The starting design was an antibody Fv modelled against a helix-turn-helix transcriptional regulator from Actinomycetes, with loops from both chains sitting over a short run of the target's helices and turns. The binding effects and structures described here may be plausible, but all were computed and none measured.

Target: MVIFRRLLGEVLRAQRIRQGRTLRQVSADARVSLGYISEIERGQKEASSELLAALCAALDVPLSEILSEVSDAVALEEAALAMQLEDVTLDTTAMEQPLPDAGPRSGDVVASAA

Starting design: VH: EVQLQESGAELVRPGTSVKMSCKAAGYTFTSSEIGWVKQRPGHGLEWIGDIYPKNGKTNYNEKFKGKATLTADTSSSTAYMQLSSLTSEDSALYYCARLTDDLFGSMDYWGQGTLVTVSA VL: DIVMTQSPASLSASVGETVTITCRASENIDTELTWYQQKQGKSPQLLVYNADNLAEGVPSRFSGSGSGTQFSLKINSLQPEDFGSYYCQHNSLASITFGTGTKLEIK

Numbering runs sequentially along each chain, without an antibody numbering scheme. The target's helical Arg24 formed salt bridges with heavy-chain Glu33 and Asp50, while heavy-chain Asp101 paired with target Arg16 and hydrogen-bonded to the target's Leu23 backbone. The light chain lay along the target from Arg31 to Gly35. Each candidate was compared with the working design, meaning the best one up to that point.

The first replacement was heavy-chain Asn55Lys, in CDR-H2, where the asparagine only grazed target Gly20 and Gln25. This variant was predicted to bind about as strongly as the working design and was not kept. The lysine packed against Gly20 and hydrogen-bonded to the target's Gln19 backbone. Holding a flexible, probably exposed side chain in place may have cost as much as the bond returned.

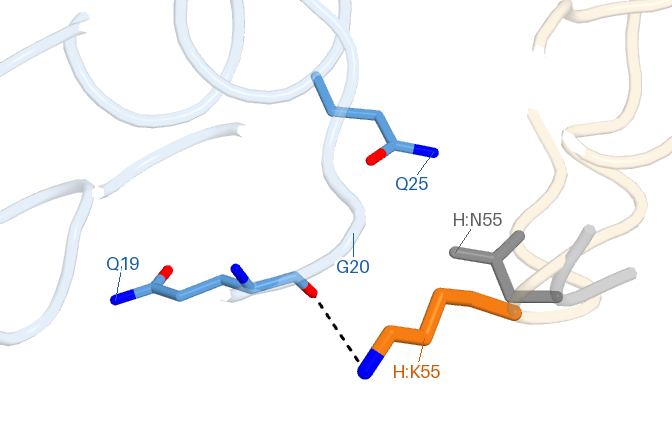
Heavy-chain Asn55Lys near target Gln19, Gly20 and Gln25, with the old side chain gray, the new one orange and the target's residues blue. Each close-up shows one of several predicted models, with close polar atoms joined by dashes; the text counts only contacts that most of the models share.

Heavy-chain Gly105Arg changed a CDR-H3 glycine in faint contact with target Arg24 and Leu34. The variant was predicted to leave the binder far less able to bind, and it was dropped. No reliable bound structure emerged. Plausibly there was little room for a side chain, and a positive charge would also sit poorly beside Arg24.

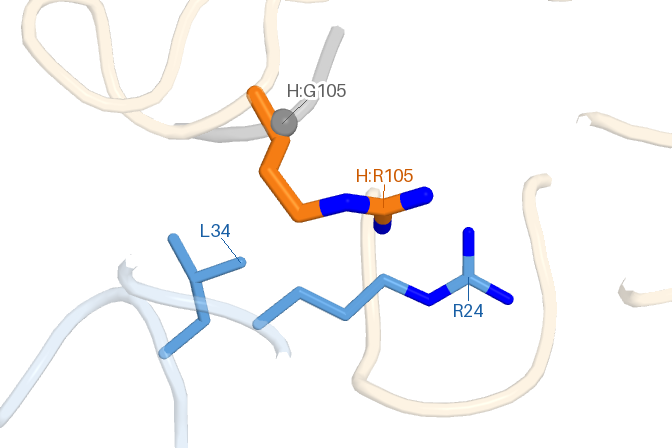
Heavy-chain Gly105Arg with target Arg24 and Leu34.

Heavy-chain Leu99Met, also in CDR-H3, replaced a leucine that rested against target Arg24. Swapped into the working design, it impaired predicted binding, so leucine stayed. The model could not place this candidate with confidence. Methionine is also hydrophobic, which suggests that leucine's particular size and shape suited the arginine.

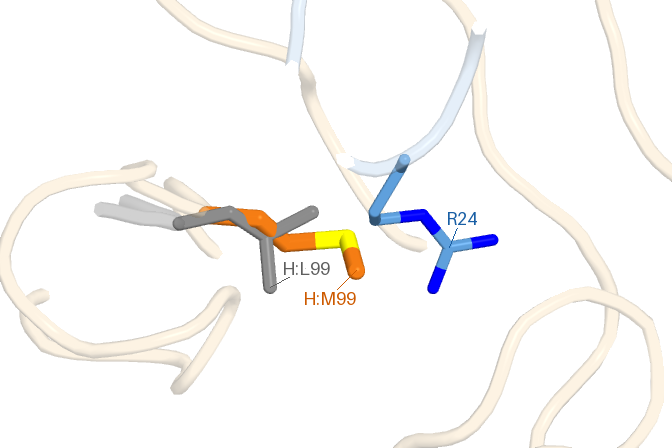
Heavy-chain Leu99Met beside target Arg24.

Heavy-chain Asn55Thr returned to the asparagine at the fringe of target Gly20 and Gln25. As a variant of the working design, it was computed to be about equally effective and was not adopted. Threonine skimmed the same residues, while light-chain Leu93 lost its packing on target Val32. Heavy-chain position 55 seemed to contribute little with any of the side chains tried.

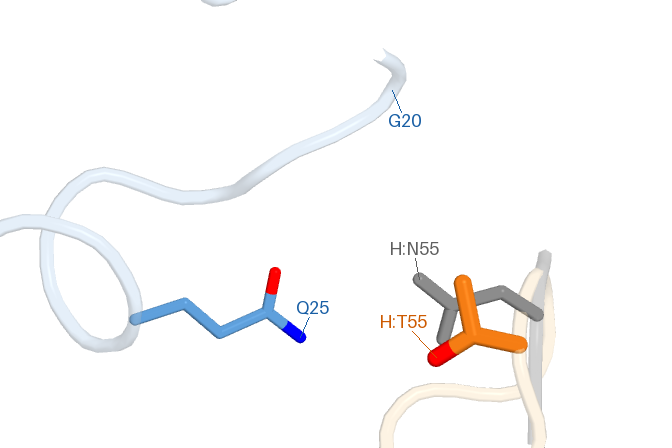
Heavy-chain Asn55Thr near target Gly20 and Gln25.

The next candidate combined heavy-chain Lys57Arg and Leu99Thr. The CDR-H2 lysine had packed on target Gln25, and the leucine on Arg24. This variant was predicted to bind less strongly and was set aside. Its placement was uncertain. Threonine offers less hydrophobic surface, and the result fitted a preference for leucine there, but the accompanying replacement could also have contributed.

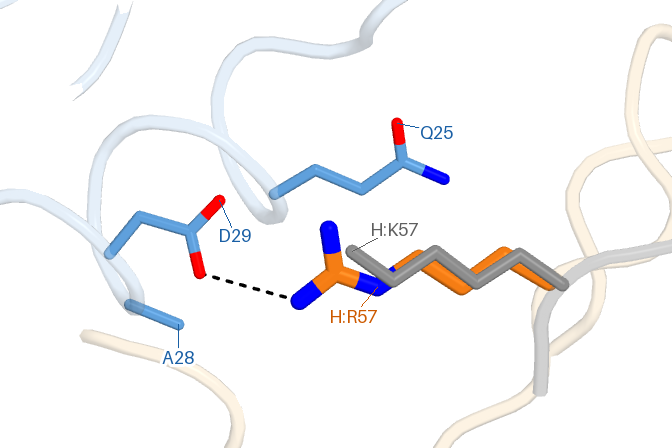
Heavy-chain Lys57Arg with target Gln25, Ala28 and Asp29.

Light-chain Ile96Val trimmed a CDR-L3 residue that made only glancing contact with target Arg24. The change was modelled as leaving the binder much less able to bind, and isoleucine was retained. There was no trustworthy pose, and so faint a contact does not explain the loss. Isoleucine may have supported the loops around Arg24, since this part of CDR-L3 often packs against the heavy chain.

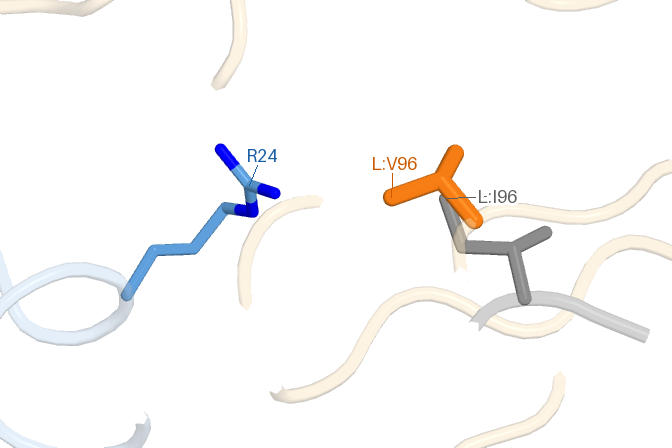
Light-chain Ile96Val near target Arg24.

Heavy-chain Phe104His altered the CDR-H3 ring lying against target Leu34, Gly35 and Ser38. In the working design, the change was expected to impair binding, so it was not kept. The complex could not be modelled confidently. Histidine is considerably more polar, and this helical surface probably preferred a hydrophobic partner.

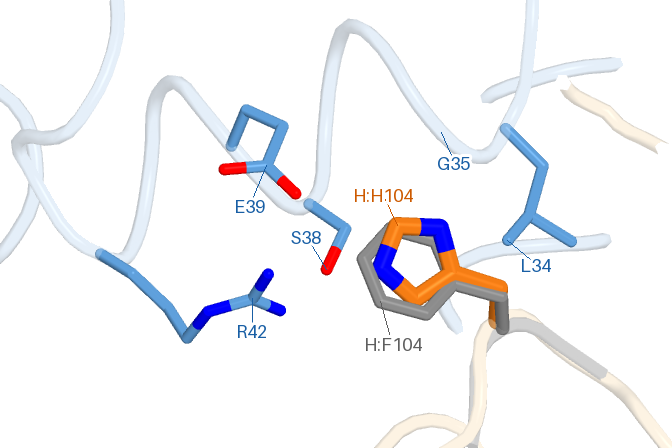
Heavy-chain Phe104His facing target Leu34, Gly35, Ser38, Glu39 and Arg42.

Heavy-chain Asn59Gly came together with light-chain Ala94Pro. The CDR-H2 asparagine brushed target Arg24, and the CDR-L3 alanine hydrogen-bonded to it through its own backbone. The pair made a weaker predicted binder and was discarded. No dependable pose was available. Proline could have reshaped the loop that offered the hydrogen bond, or glycine could have loosened its own strand.

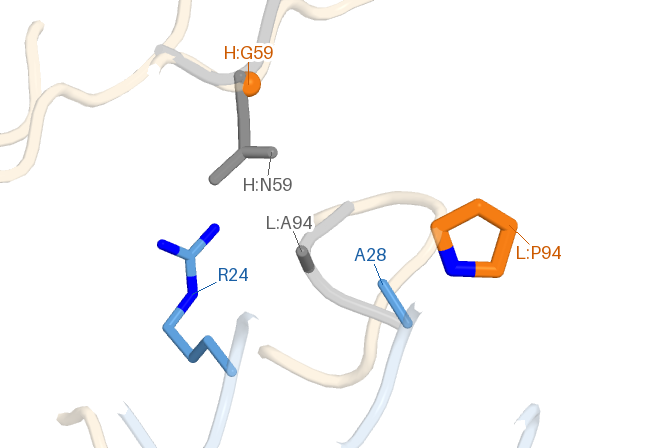
Light-chain Ala94Pro and heavy-chain Asn59Gly laid onto the earlier design's pose, with target Arg24 and Ala28.

Heavy-chain Asp50Leu and Lys54Leu were tried together in CDR-H2. The aspartate formed a salt bridge with target Arg24, whereas the lysine hardly reached Gly20. This variant was computed to bind far less strongly and went no further. Its binding arrangement was unresolved. Removing a negative partner of Arg24 is the likelier cause, although neither replacement was tested alone.

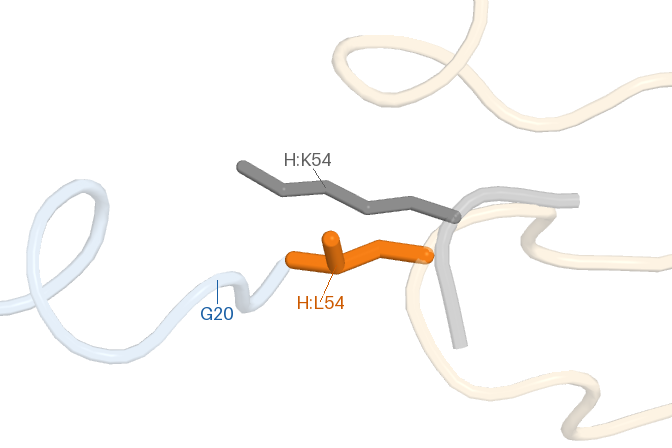
Heavy-chain Lys54Leu near target Gly20.

Light-chain Ser95Tyr enlarged a CDR-L3 residue at the margin of target Arg24. It was predicted to leave the binder about as able to bind, so the working design stood. Tyrosine stayed just as marginal, suggesting that the ring found no target surface to cover.

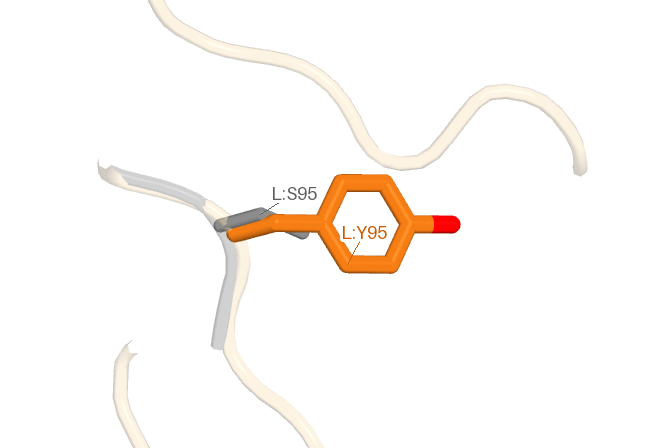
Light-chain Ser95Tyr, with no target residue close enough to be drawn.

Another candidate paired heavy-chain Glu33Gln with light-chain Glu32Pro. The heavy-chain glutamate, in CDR-H1, packed on target Thr22 and Arg24 and formed a salt bridge with the latter. The light-chain glutamate, in CDR-L1, hydrogen-bonded to target Ser33 and the Gly35 backbone. Together the changes severely impaired computed binding and were rejected. The model settled on no clear pose. Glutamine lacks the charge for a salt bridge and proline's side chain cannot hydrogen-bond, so either could have been responsible.

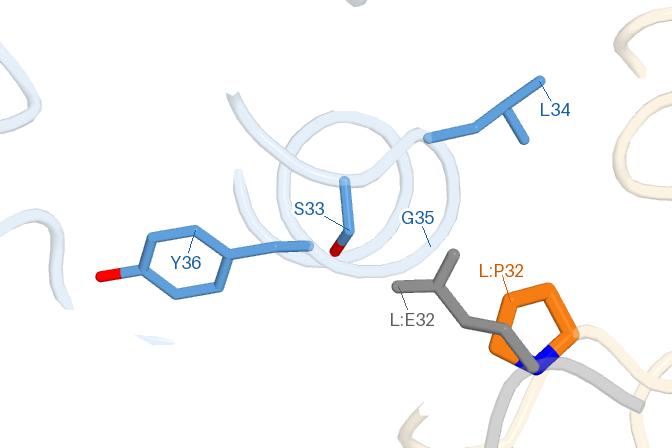
Light-chain Glu32Pro with target Ser33, Leu34, Gly35 and Tyr36.

Heavy-chain Lys57Tyr and Gly105Gln changed the lysine lying on target Gln25 and the glycine skirting Arg24 and Leu34. This candidate was a much weaker binder in the prediction and was dropped. It could not be positioned reliably. Glutamine is neutral, so crowding would account for both Gly105 results better than charge alone, though the tyrosine's share is unknown.

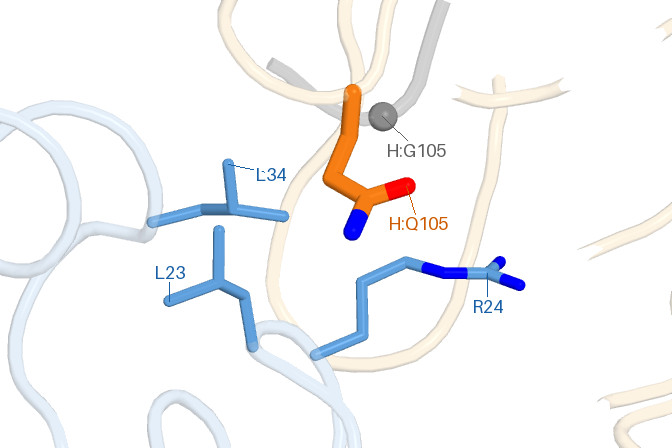
Heavy-chain Gly105Gln with target Leu23, Arg24 and Leu34.

Heavy-chain Asp50Glu and light-chain Ala94Val both altered partners of target Arg24, the former a salt bridge and the latter a backbone hydrogen bond. The variant was expected to bind far less strongly, and neither change was kept. Its pose remained uncertain. The charge was preserved but both side chains grew, hinting that the fit around Arg24 left little spare room.

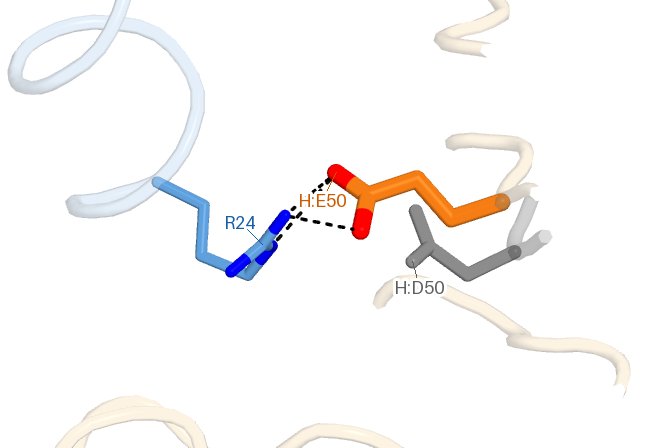
Heavy-chain Asp50Glu beside target Arg24.

Heavy-chain Lys54Arg was combined with light-chain Glu32Asp. The lysine only skimmed target Gly20, while the glutamate hydrogen-bonded to Ser33 and the Gly35 backbone. The pair was predicted to leave the binder better able to bind, and this became the working design.

The arginine packed on Gly20. The aspartate packed on target Ser33 and Leu34 and hydrogen-bonded to the backbone of Leu34 and Gly35. Light-chain Asp30 picked up a hydrogen bond and packing with Ser33, and heavy-chain Phe104 reached target Arg42. Leu34 and Gly35 begin a helix, where free backbone NH groups suit a carboxylate, so the shorter acid may have capped it more neatly. The two replacements were not separated, however.

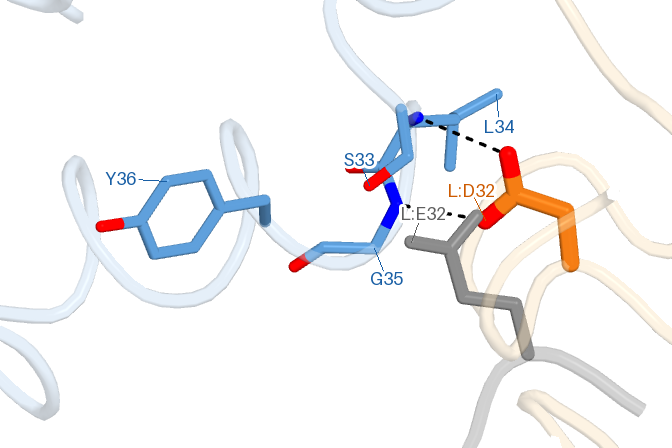
Light-chain Glu32Asp with target Ser33, Leu34, Gly35 and Tyr36.

Heavy-chain Arg54Tyr then replaced the new arginine resting on target Gly20. Swapped into the working design, it did not appreciably alter predicted binding, and arginine stayed. Tyrosine packed on the same glycine, so a positive charge appeared unnecessary for covering this turn.

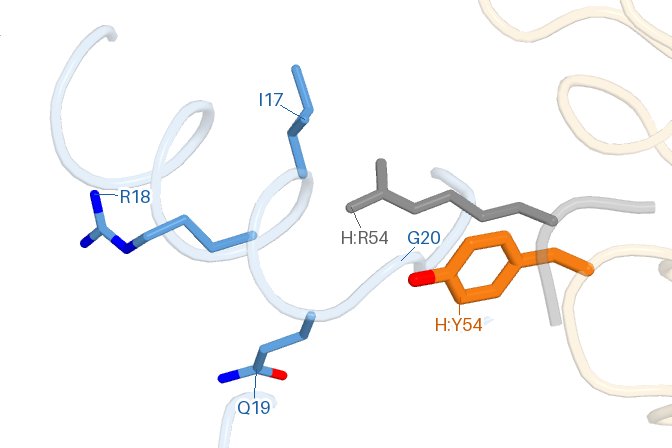
Heavy-chain Arg54Tyr with target Ile17, Arg18, Gln19 and Gly20.

Light-chain Ser92Phe changed a CDR-L3 serine that had no consistent contact with the target. This variant was computed to be a stronger binder and became the working design. The ring packed on target Ser33, and light-chain Ala94 gained packing on Arg24, although heavy-chain Tyr52 lost contact with target Gly20. The larger side chain probably helped by covering loop surface that serine could not reach.

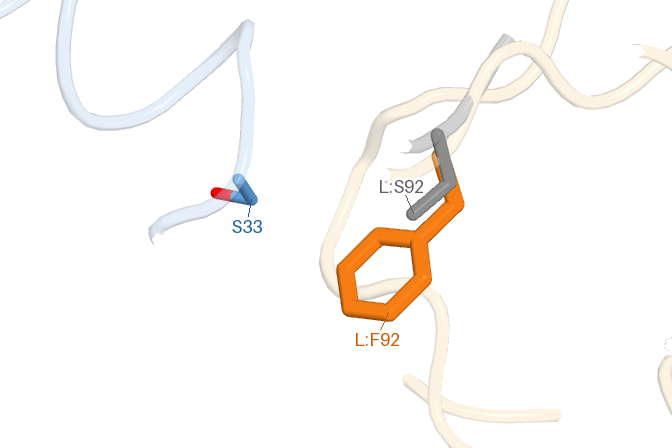
Light-chain Ser92Phe beside target Ser33.

Heavy-chain Phe104Leu replaced the ring that by now lay across target Leu34, Gly35, Ser38, Glu39 and Arg42. The variant was predicted to bind more strongly, and it was carried forward. Leucine packed only on Ser38, and heavy-chain Asp102 lost a backbone hydrogen bond to Arg42, while light-chain Asn91 gained packing on Leu34. Those contacts do not readily explain the gain. A smaller side chain that, unlike histidine, remained nonpolar may have let the neighboring loops settle better.

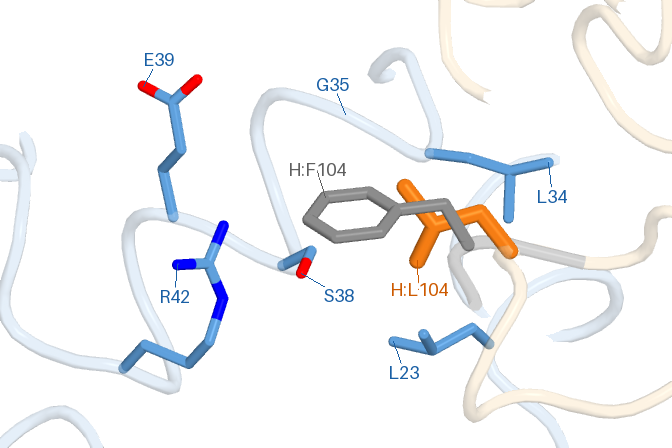
Heavy-chain Phe104Leu with target Leu23, Leu34, Gly35, Ser38, Glu39 and Arg42.

The best design overall carried heavy-chain Lys54Arg and Phe104Leu with light-chain Glu32Asp and Ser92Phe. It was predicted to bind far better than the start, with a confidently modelled interface.

Final design: VH: EVQLQESGAELVRPGTSVKMSCKAAGYTFTSSEIGWVKQRPGHGLEWIGDIYPRNGKTNYNEKFKGKATLTADTSSSTAYMQLSSLTSEDSALYYCARLTDDLLGSMDYWGQGTLVTVSA VL: DIVMTQSPASLSASVGETVTITCRASENIDTDLTWYQQKQGKSPQLLVYNADNLAEGVPSRFSGSGSGTQFSLKINSLQPEDFGSYYCQHNFLASITFGTGTKLEIK

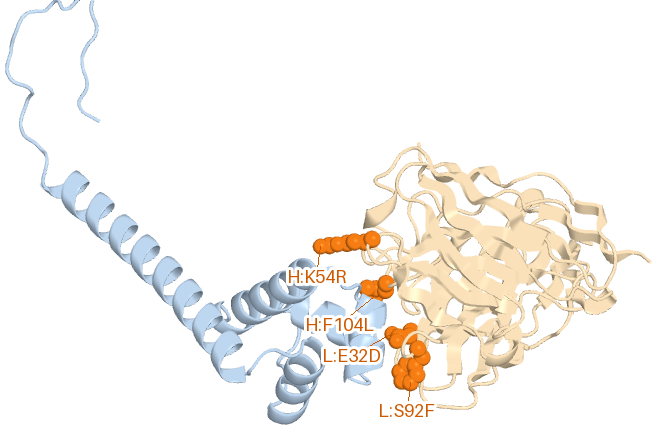
The whole final complex, with the target pale blue, the binder pale orange and the side chains that differ from the start as orange spheres.

For this target, the predictions favored a close-fitting, acidic site around Arg24: heavy-chain Glu33 and Asp50 for charge, heavy-chain Leu99 for packing, and light-chain Asn91 and Ala94 for hydrogen bonds. Heavy-chain Asp101 kept its link to target Arg16, though it was never varied. Around target Ser33 to Gly35, the favored arrangement had short acids at light-chain positions 30 and 32 and an aromatic ring at 92. Target Ser38 was best met by a compact hydrophobic residue at heavy-chain position 104.

The predictions argued against a polar ring at that position, bulk in place of heavy-chain Gly105, replacing heavy-chain Leu99 or shortening light-chain Ile96. Candidates that neutralized or enlarged the partners of Arg24 also fared poorly, though that evidence came from paired replacements. Heavy-chain positions 54 and 55 and light-chain position 95 looked more forgiving, with no predicted gain from the single replacements tried there.